# An antibody Fv against a substrate-binding family protein

We start with an antibody Fv sitting against short helices and loops of a substrate-binding family protein from *Pseudoroseicyclus tamaricis*.

Target: MKARYESQIAQLQRVAGPAPRMVSAFHAQNGDLSVWNPYSSFGKVLRDAGFTFPELIESIPEGTSEQLSAERLPELDADVVFVSYRSDRGETPANAHDELEAALPGYCAQLTACQEGRMVLIPREEGWATSYVGLTMLAYAMTTALGTLDFAQRDN

Starting design: VH: DVQLVESGGGLVQPGGSRKLSCAASGFTFKSHLMHWVRQAPEMGLEWVAYINPVGRLKYYGDTVKGRFTISRDNPKNTLFLQMTSLRSEDTAMYYCARLGASPDTQIFFIDYWGQGTSVTVSS VL: NIMLTQSPSSLAVSAGERVTMSCKSTQSVLVSQLGKYFLAWYQQKPGQSPKLLIYWASNRYSGVPDRFTGSGSGTDFTLTINSVQPEDLAVYYCHQRKLPQTFGGGTKLEIK

This is the structural model for those sequences.
Amino acid sequence: MKARYESQIAQLQRVAGPAPRMVSAFHAQNGDLSVWNPYSSFGKVLRDAGFTFPELIESIPEGTSEQLSAERLPELDADVVFVSYRSDRGETPANAHDELEAALPGYCAQLTACQEGRMVLIPREEGWATSYVGLTMLAYAMTTALGTLDFAQRDN
Amino acid sequence: DVQLVESGGGLVQPGGSRKLSCAASGFTFKSHLMHWVRQAPEMGLEWVAYINPVGRLKYYGDTVKGRFTISRDNPKNTLFLQMTSLRSEDTAMYYCARLGASPDTQIFFIDYWGQGTSVTVSS
Amino acid sequence: NIMLTQSPSSLAVSAGERVTMSCKSTQSVLVSQLGKYFLAWYQQKPGQSPKLLIYWASNRYSGVPDRFTGSGSGTDFTLTINSVQPEDLAVYYCHQRKLPQTFGGGTKLEIK
């Protein structure tokens, strides 16, 4: 179980490339941004893959607020932005887009990652955060999503 | 009445340093991604760097990476380019340029350029 | 890196004539997440800074005369001026915004 997780993390690292990349991960709900804390279970996947985080995310105290006002979206800008949707609730990638648009109309203008096609939409499920099996599924989704981006060449 | 006014150019020796400034007015500077673009006399346009609105995410062209640093002071509506280890091929007109940031139009391209400041690197 | 090749490098036409110029990229400039081409055209008149003409390959920027038309897809893009005016004397550059950003070498337009 843990060994499968570590193998998937190694694959994620390879797709991300040789240089550290800054990432953020969040979703919009009820007009606010729900941000993946670096010290949460999902943040563990990103830290283990060797990603760095925007200063705003790094400053979130462990066990405290992960909700941010939508107008703070520019502070979440990064090399890659992961936006999640609840696939276990029947949501699709369009739901992630629609929730962001509702929270901040024209949100893509606020994110360099969105403007340049480095915002990726990933599934998540309620139970993924509580086991290595769930974290492996998240890491696989991220690996697959990153493999579709063109940015892997620009680190050369 | 958008204005971008570059300054700080001039003559500099190879290996020298220079800091360019760009004073912005007539728009909400802190909401815009900003660029430096240069134009050599015998060459066309070359992208140098850009910086995101909050000033943390920075990208550089391959010819200047490691030698130039882009930064911004949002309270003062000012963009900067710190240049070091200057070479003769850095001789160019340096433009400060604004990326469109209108949520309504979603123009994610440079939509306004300053008039430029000239840098000459001469041995 | 995505390189942009413009052709012709220069041309001269009479006022009122139609002009077509090309920009070809070595790789697609499609932003698949947005479904749009990350390509723009700029006009630079003598002694002036560049000005935006066309964005997203075919969208005319505010205030640009309708004689300017951008078209193309994939790796092949075209700027057309349907009835050239004397004030259109300029160098025209294509620009792509994928990282690292690049410009074409320019097409110089002269009016006879």

All structures and binding effects here are model predictions, so experiments might show otherwise. Numbering runs sequentially along each chain.

Look first at target Gln115 and Glu116. Light-chain Arg97 forms a salt bridge with the glutamate, heavy-chain Tyr50 hydrogen-bonds to it, and heavy-chain Phe108 lies against the glutamine. Each variant is built on the best design so far, which we call the template.

## Around the target's Gln115 and Glu116

We begin with heavy-chain p.Tyr59Gln and light-chain p.Val31His. The tyrosine hydrogen-bonds to target Asp79 and Arg118 and rests on Arg154; the valine grazes target residues 115 to 117.

In the prediction, the pair seems to leave complex formation about the same, so the template stays. The new glutamine only brushes target Asp79, while the histidine hydrogen-bonds to the backbone of target Cys114 and Gln115. Perhaps loss and gain cancel.

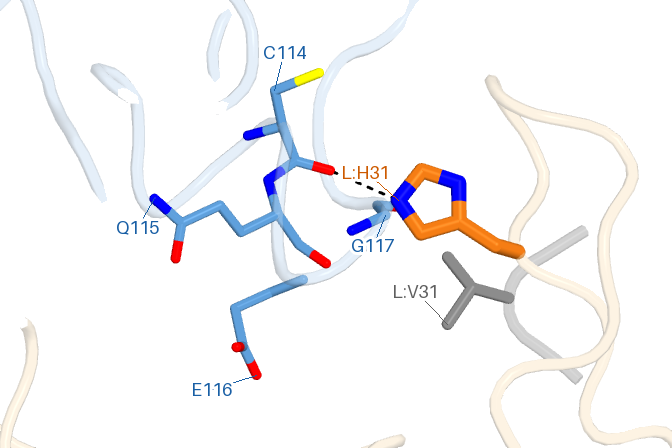
Light-chain p.Val31His beside target Cys114 to Gly117, with the old side chain gray, the new one orange and target residues blue. Here and below, any dashes link polar atoms that lie close in one sampled model; the text counts only contacts that most of the models share.

Next come heavy-chain p.Val54Ala and p.Phe108Arg, with light-chain p.Leu99Gly. On the target, the valine touches Pro74, the phenylalanine Cys108, Ala109 and Gln115, and the leucine Glu116.

Predicted binding is far lower, and no reliable placement emerges. Lost hydrophobic packing is plausible, but we cannot blame any one change.

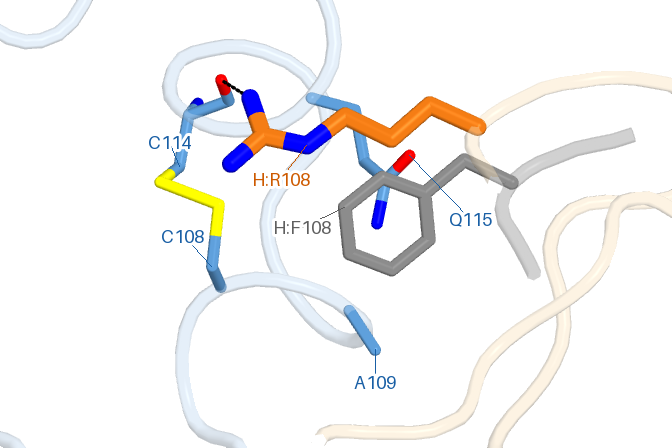
Heavy-chain p.Phe108Arg near target Cys108, Ala109 and Gln115.

Now take heavy-chain p.Phe108Tyr, at that same phenylalanine, with light-chain p.Pro100Gln, where the proline has no steady target contact.

The modelled interface is likely better, and this becomes our template. The tyrosine keeps the phenylalanine's contacts, the glutamine grazes target Arg154, and light-chain Arg97 gains a hydrogen bond to target Gln115. A ring with a hydroxyl may suit this partly polar patch, though this variant cannot separate the changes.

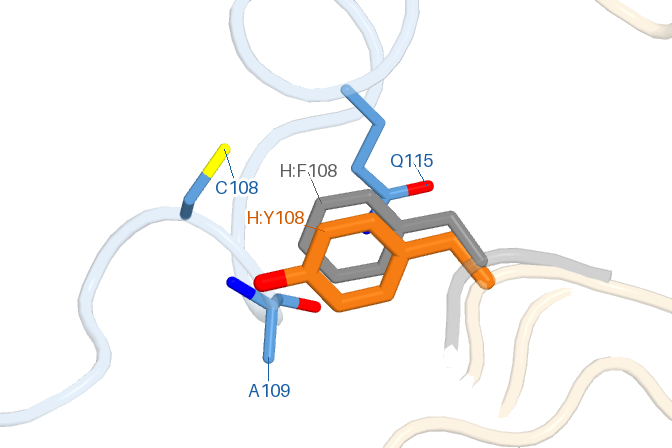
Heavy-chain p.Phe108Tyr with target Cys108, Ala109 and Gln115.

Heavy-chain p.Tyr50Lys replaces the tyrosine that hydrogen-bonds to target Glu116.

Following this change, the target is expected to be bound worse than by the template. The lysine makes a salt bridge with that glutamate, but hydrogen bonds disappear between heavy-chain Tyr59 and target Arg118, and between light-chain Arg97 and target Gln115. Another positive charge may unsettle this network.

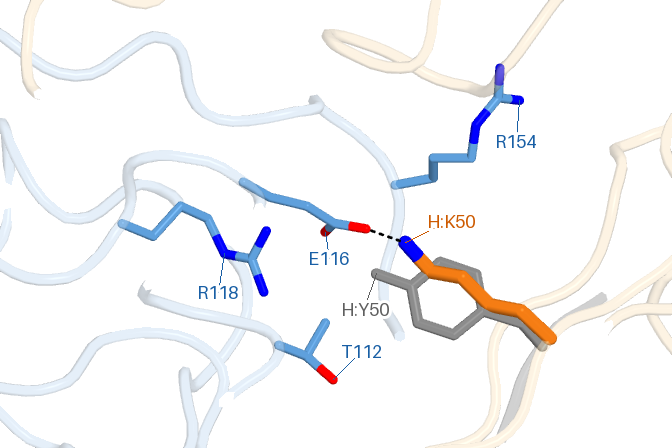
Heavy-chain p.Tyr50Lys among target Thr112, Glu116 and Arg118.

Consider heavy-chain p.Asn52His. The asparagine lightly touches target Pro74, Asp77 and Thr112.

Put simply, the Fv is predicted to stick far less tightly. With no dependable pose, we can only suspect that the ring lacks room.

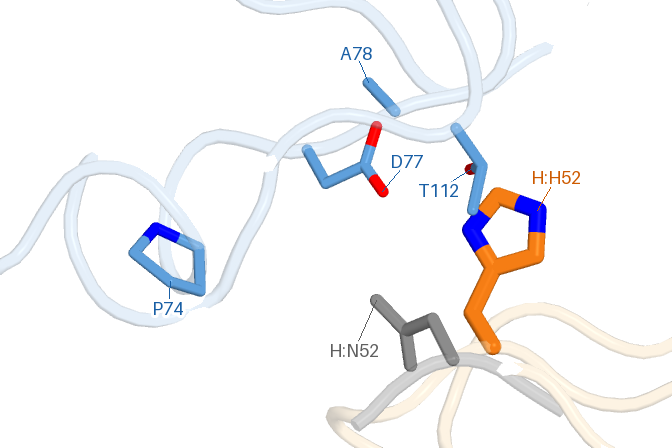
Heavy-chain p.Asn52His near target Pro74, Asp77 and Thr112.

## The light-chain loops and their neighbours

Light-chain p.Arg97Lys alters the arginine that bridges to target Glu116, hydrogen-bonds to Gln115 and lies against both.

This makes for a far worse predicted binder, with no trustworthy pose. Lysine keeps the charge, so arginine's reach and forked hydrogen-bonding group probably matter.

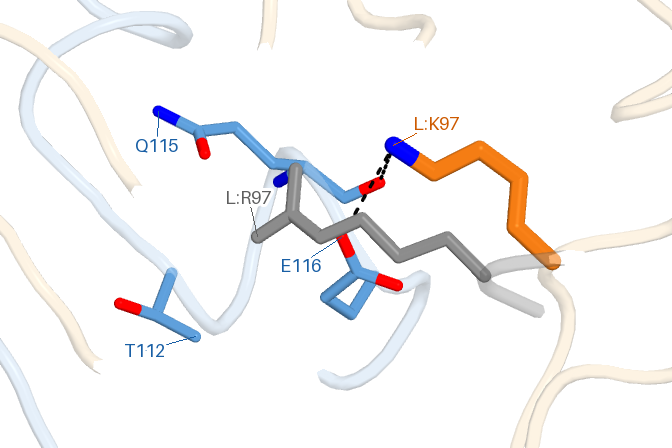
Light-chain p.Arg97Lys with target Thr112, Gln115 and Glu116.

Light-chain p.Gln100Pro puts the starting proline back in place of the glutamine that grazes target Arg154.

Relative to the template, this is predicted to favor complex formation, and we carry it forward. The proline rests on target Gln153, and light-chain Leu99 and heavy-chain Tyr50 settle against target Glu116. Proline may steady the loop. Heavy-chain p.Phe108Tyr is now the only difference from the start, so it earns credit for the earlier gain.

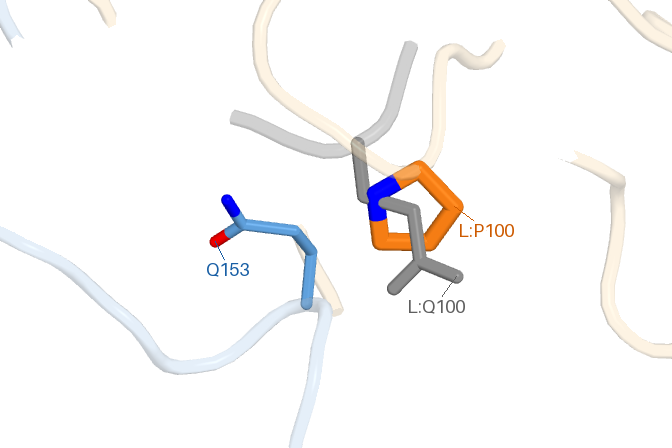
Light-chain p.Gln100Pro beside target Gln153.

We turn to heavy-chain p.Pro103Lys with light-chain p.Gln33Trp. The proline touches target Gly106; the glutamine lies on target Gly117 and hydrogen-bonds to the Met119 backbone.

Computed binding is much lower, and the Fv cannot be placed with confidence. An altered loop or a bulky ring at a polar contact could be responsible.

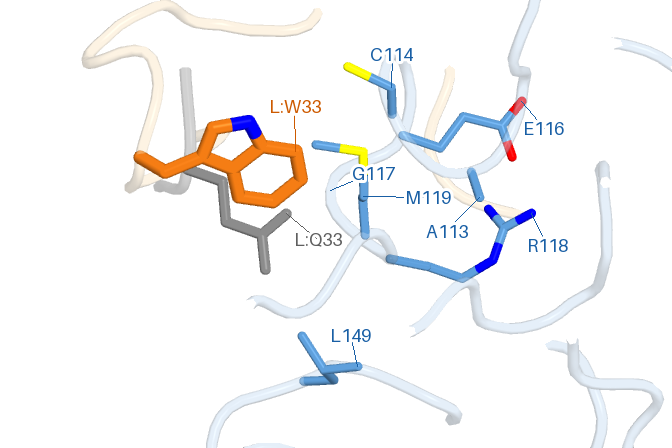
Light-chain p.Gln33Trp, laid onto the template's pose, near target Gly117, Arg118 and Met119.

Another variant combines heavy-chain p.Ser102Gly with light-chain p.Val31Gly and p.Leu34Phe. On the target, the serine skims Ala109, the valine skims residues 115 to 117, and the leucine rests on Gln115.

The modelled interface is likely far worse than the template's. The phenylalanine reaches target Cys108, Cys114 and Gln115, but light-chain Phe38 loses its packing on that glutamine, and light-chain Arg97 its hydrogen bond. The glycines make little or no contact and may loosen their loops.

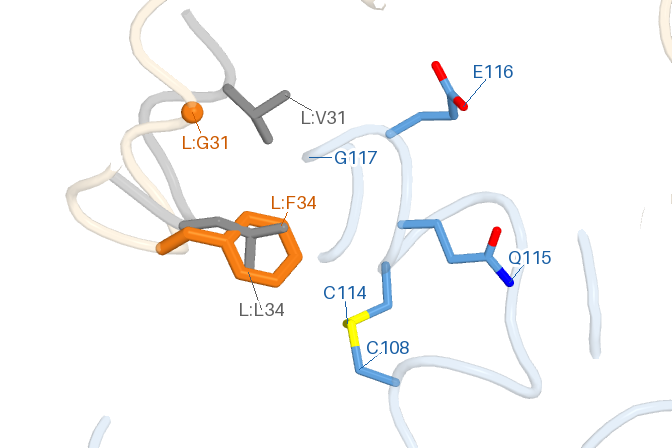
Light-chain p.Leu34Phe and p.Val31Gly near target Cys108 and Cys114 to Gly117.

What about light-chain p.Lys98Asn? The lysine makes only glancing contact with target Asp150.

After this change, the target is expected to be bound far worse, and no reliable pose appears. So faint a contact does not explain the drop.

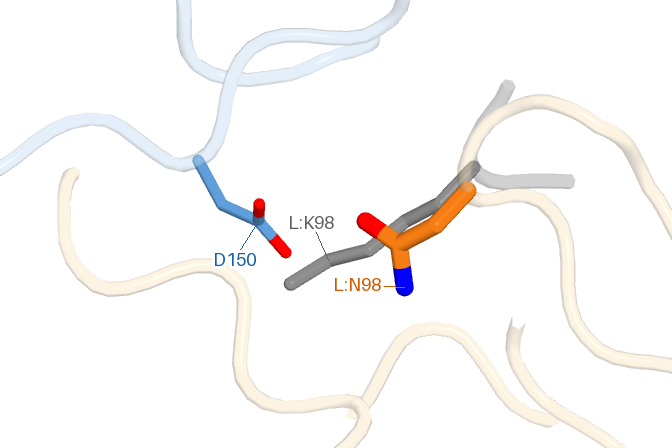
Light-chain p.Lys98Asn beside target Asp150.

Here are heavy-chain p.Tyr59His and light-chain p.Leu99Pro. The tyrosine hydrogen-bonds to target Asp79, and the leucine lies against target Glu116 and Gln153.

In short, the pair is predicted to stick much less tightly, with its placement uncertain. Glutamine was tolerated at heavy-chain position 59 alongside another change, so suspicion leans toward the proline, without proof.

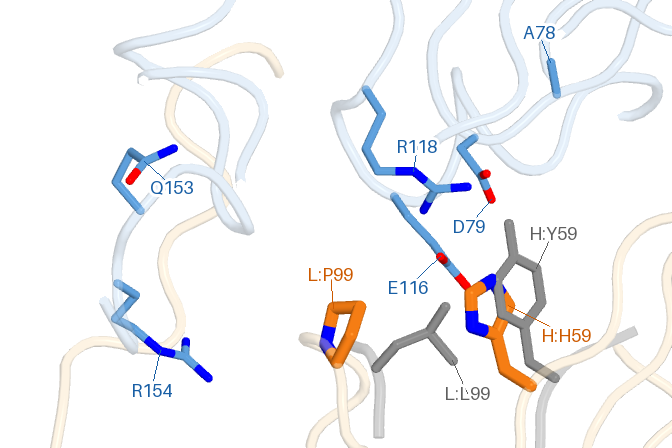
Heavy-chain p.Tyr59His and light-chain p.Leu99Pro with target Asp79, Glu116 and Gln153.

Light-chain p.Tyr37Asn changes a residue with no steady target contact.

It makes for a better predicted binder and becomes the template. The asparagine has no steady contact either, so contacts leave this gain unexplained.

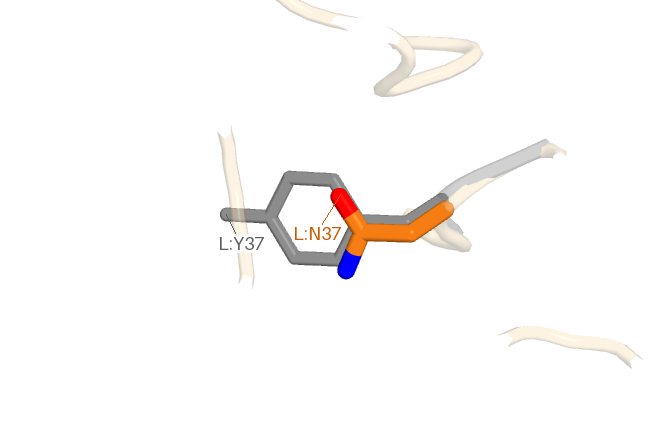
Light-chain p.Tyr37Asn, with no target residue close enough to draw.

## Both chains around target Thr112 and Gln115

Now we have heavy-chain p.Leu33Phe and p.Arg56Val, with light-chain p.Phe38Tyr. The leucine touches target Thr112. The arginine lies on target Pro54 and hydrogen-bonds to the Glu75 and Asp77 backbone, while the light-chain phenylalanine covers target Gln115 and Glu116.

Together, these changes seem to favor complex formation in the model, and we keep all three. The new phenylalanine spreads across target Gln110, Leu111, Thr112 and Gln115. The valine meets target Met22, and the tyrosine hydrogen-bonds to the target's Gln115 backbone. Broader packing and that bond may outweigh the arginine's lost bonds, though no change is isolated.

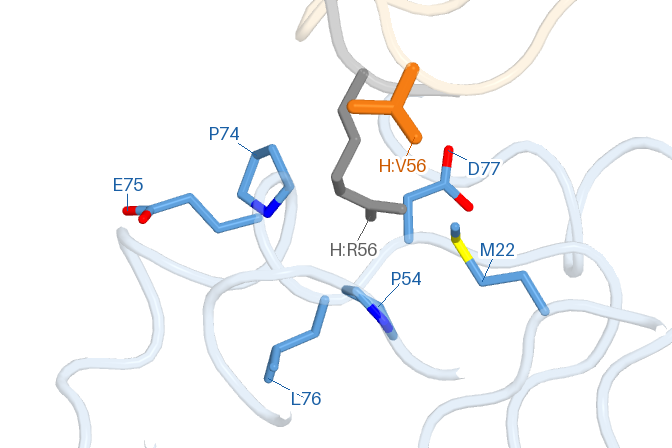
Heavy-chain p.Arg56Val among target Met22, Pro54, Glu75 and Asp77.

Take heavy-chain p.Phe33Ile and p.Tyr50His, with light-chain p.Arg97Lys. The phenylalanine covers the patch just described, the tyrosine engages target Thr112 and Glu116, and the arginine holds target Gln115 and Glu116.

Predicted binding is far lower, so the template stays. The isoleucine touches only target Thr112. The histidine keeps a hydrogen bond to target Glu116, but the lysine scarcely reaches it. That fits the earlier lysine result, although the other changes may contribute.

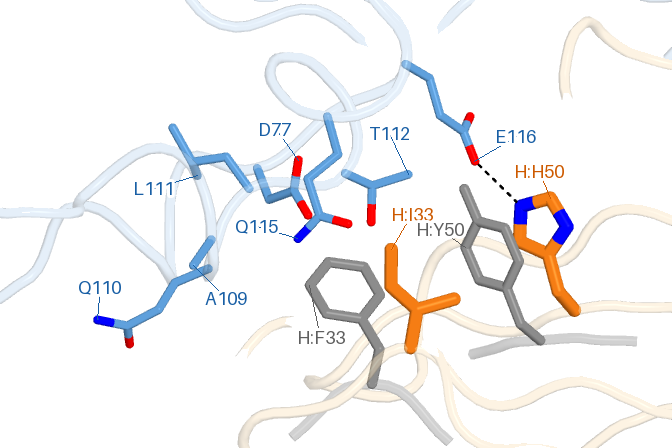
Heavy-chain p.Phe33Ile and p.Tyr50His near target Thr112, Gln115 and Glu116.

## The whole interface

The best design carries heavy-chain p.Leu33Phe, p.Arg56Val and p.Phe108Tyr, with light-chain p.Tyr37Asn and p.Phe38Tyr. It is predicted to bind far better than the start, through a confidently modelled interface.

Final design: VH: DVQLVESGGGLVQPGGSRKLSCAASGFTFKSHFMHWVRQAPEMGLEWVAYINPVGVLKYYGDTVKGRFTISRDNPKNTLFLQMTSLRSEDTAMYYCARLGASPDTQIYFIDYWGQGTSVTVSS VL: NIMLTQSPSSLAVSAGERVTMSCKSTQSVLVSQLGKNYLAWYQQKPGQSPKLLIYWASNRYSGVPDRFTGSGSGTDFTLTINSVQPEDLAVYYCHQRKLPQTFGGGTKLEIK

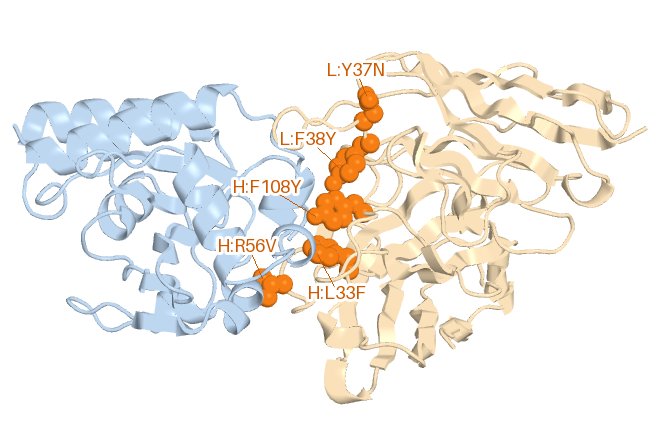
The final complex, with the target pale blue, the binder pale orange and side chains that differ from the start as orange spheres.

So what does this target want? At its Gln115 and Glu116, the predictions favor arginine at light-chain 97 and tyrosines at heavy-chain 50 and 108. As a group, they also favor phenylalanine at heavy-chain 33, valine at heavy-chain 56 and tyrosine at light-chain 38. Around that centre, they prefer compact heavy-chain Asn52 facing target Asp77, along with light-chain Asn37, Lys98 and Pro100.

They disfavor lysine as a replacement partner for target Glu116 and, less certainly because the changes came together, trimming hydrophobic contacts or adding glycines to the loops. Even lightly touching positions, such as heavy-chain 52 and light-chain 98, can be costly to change in these predictions.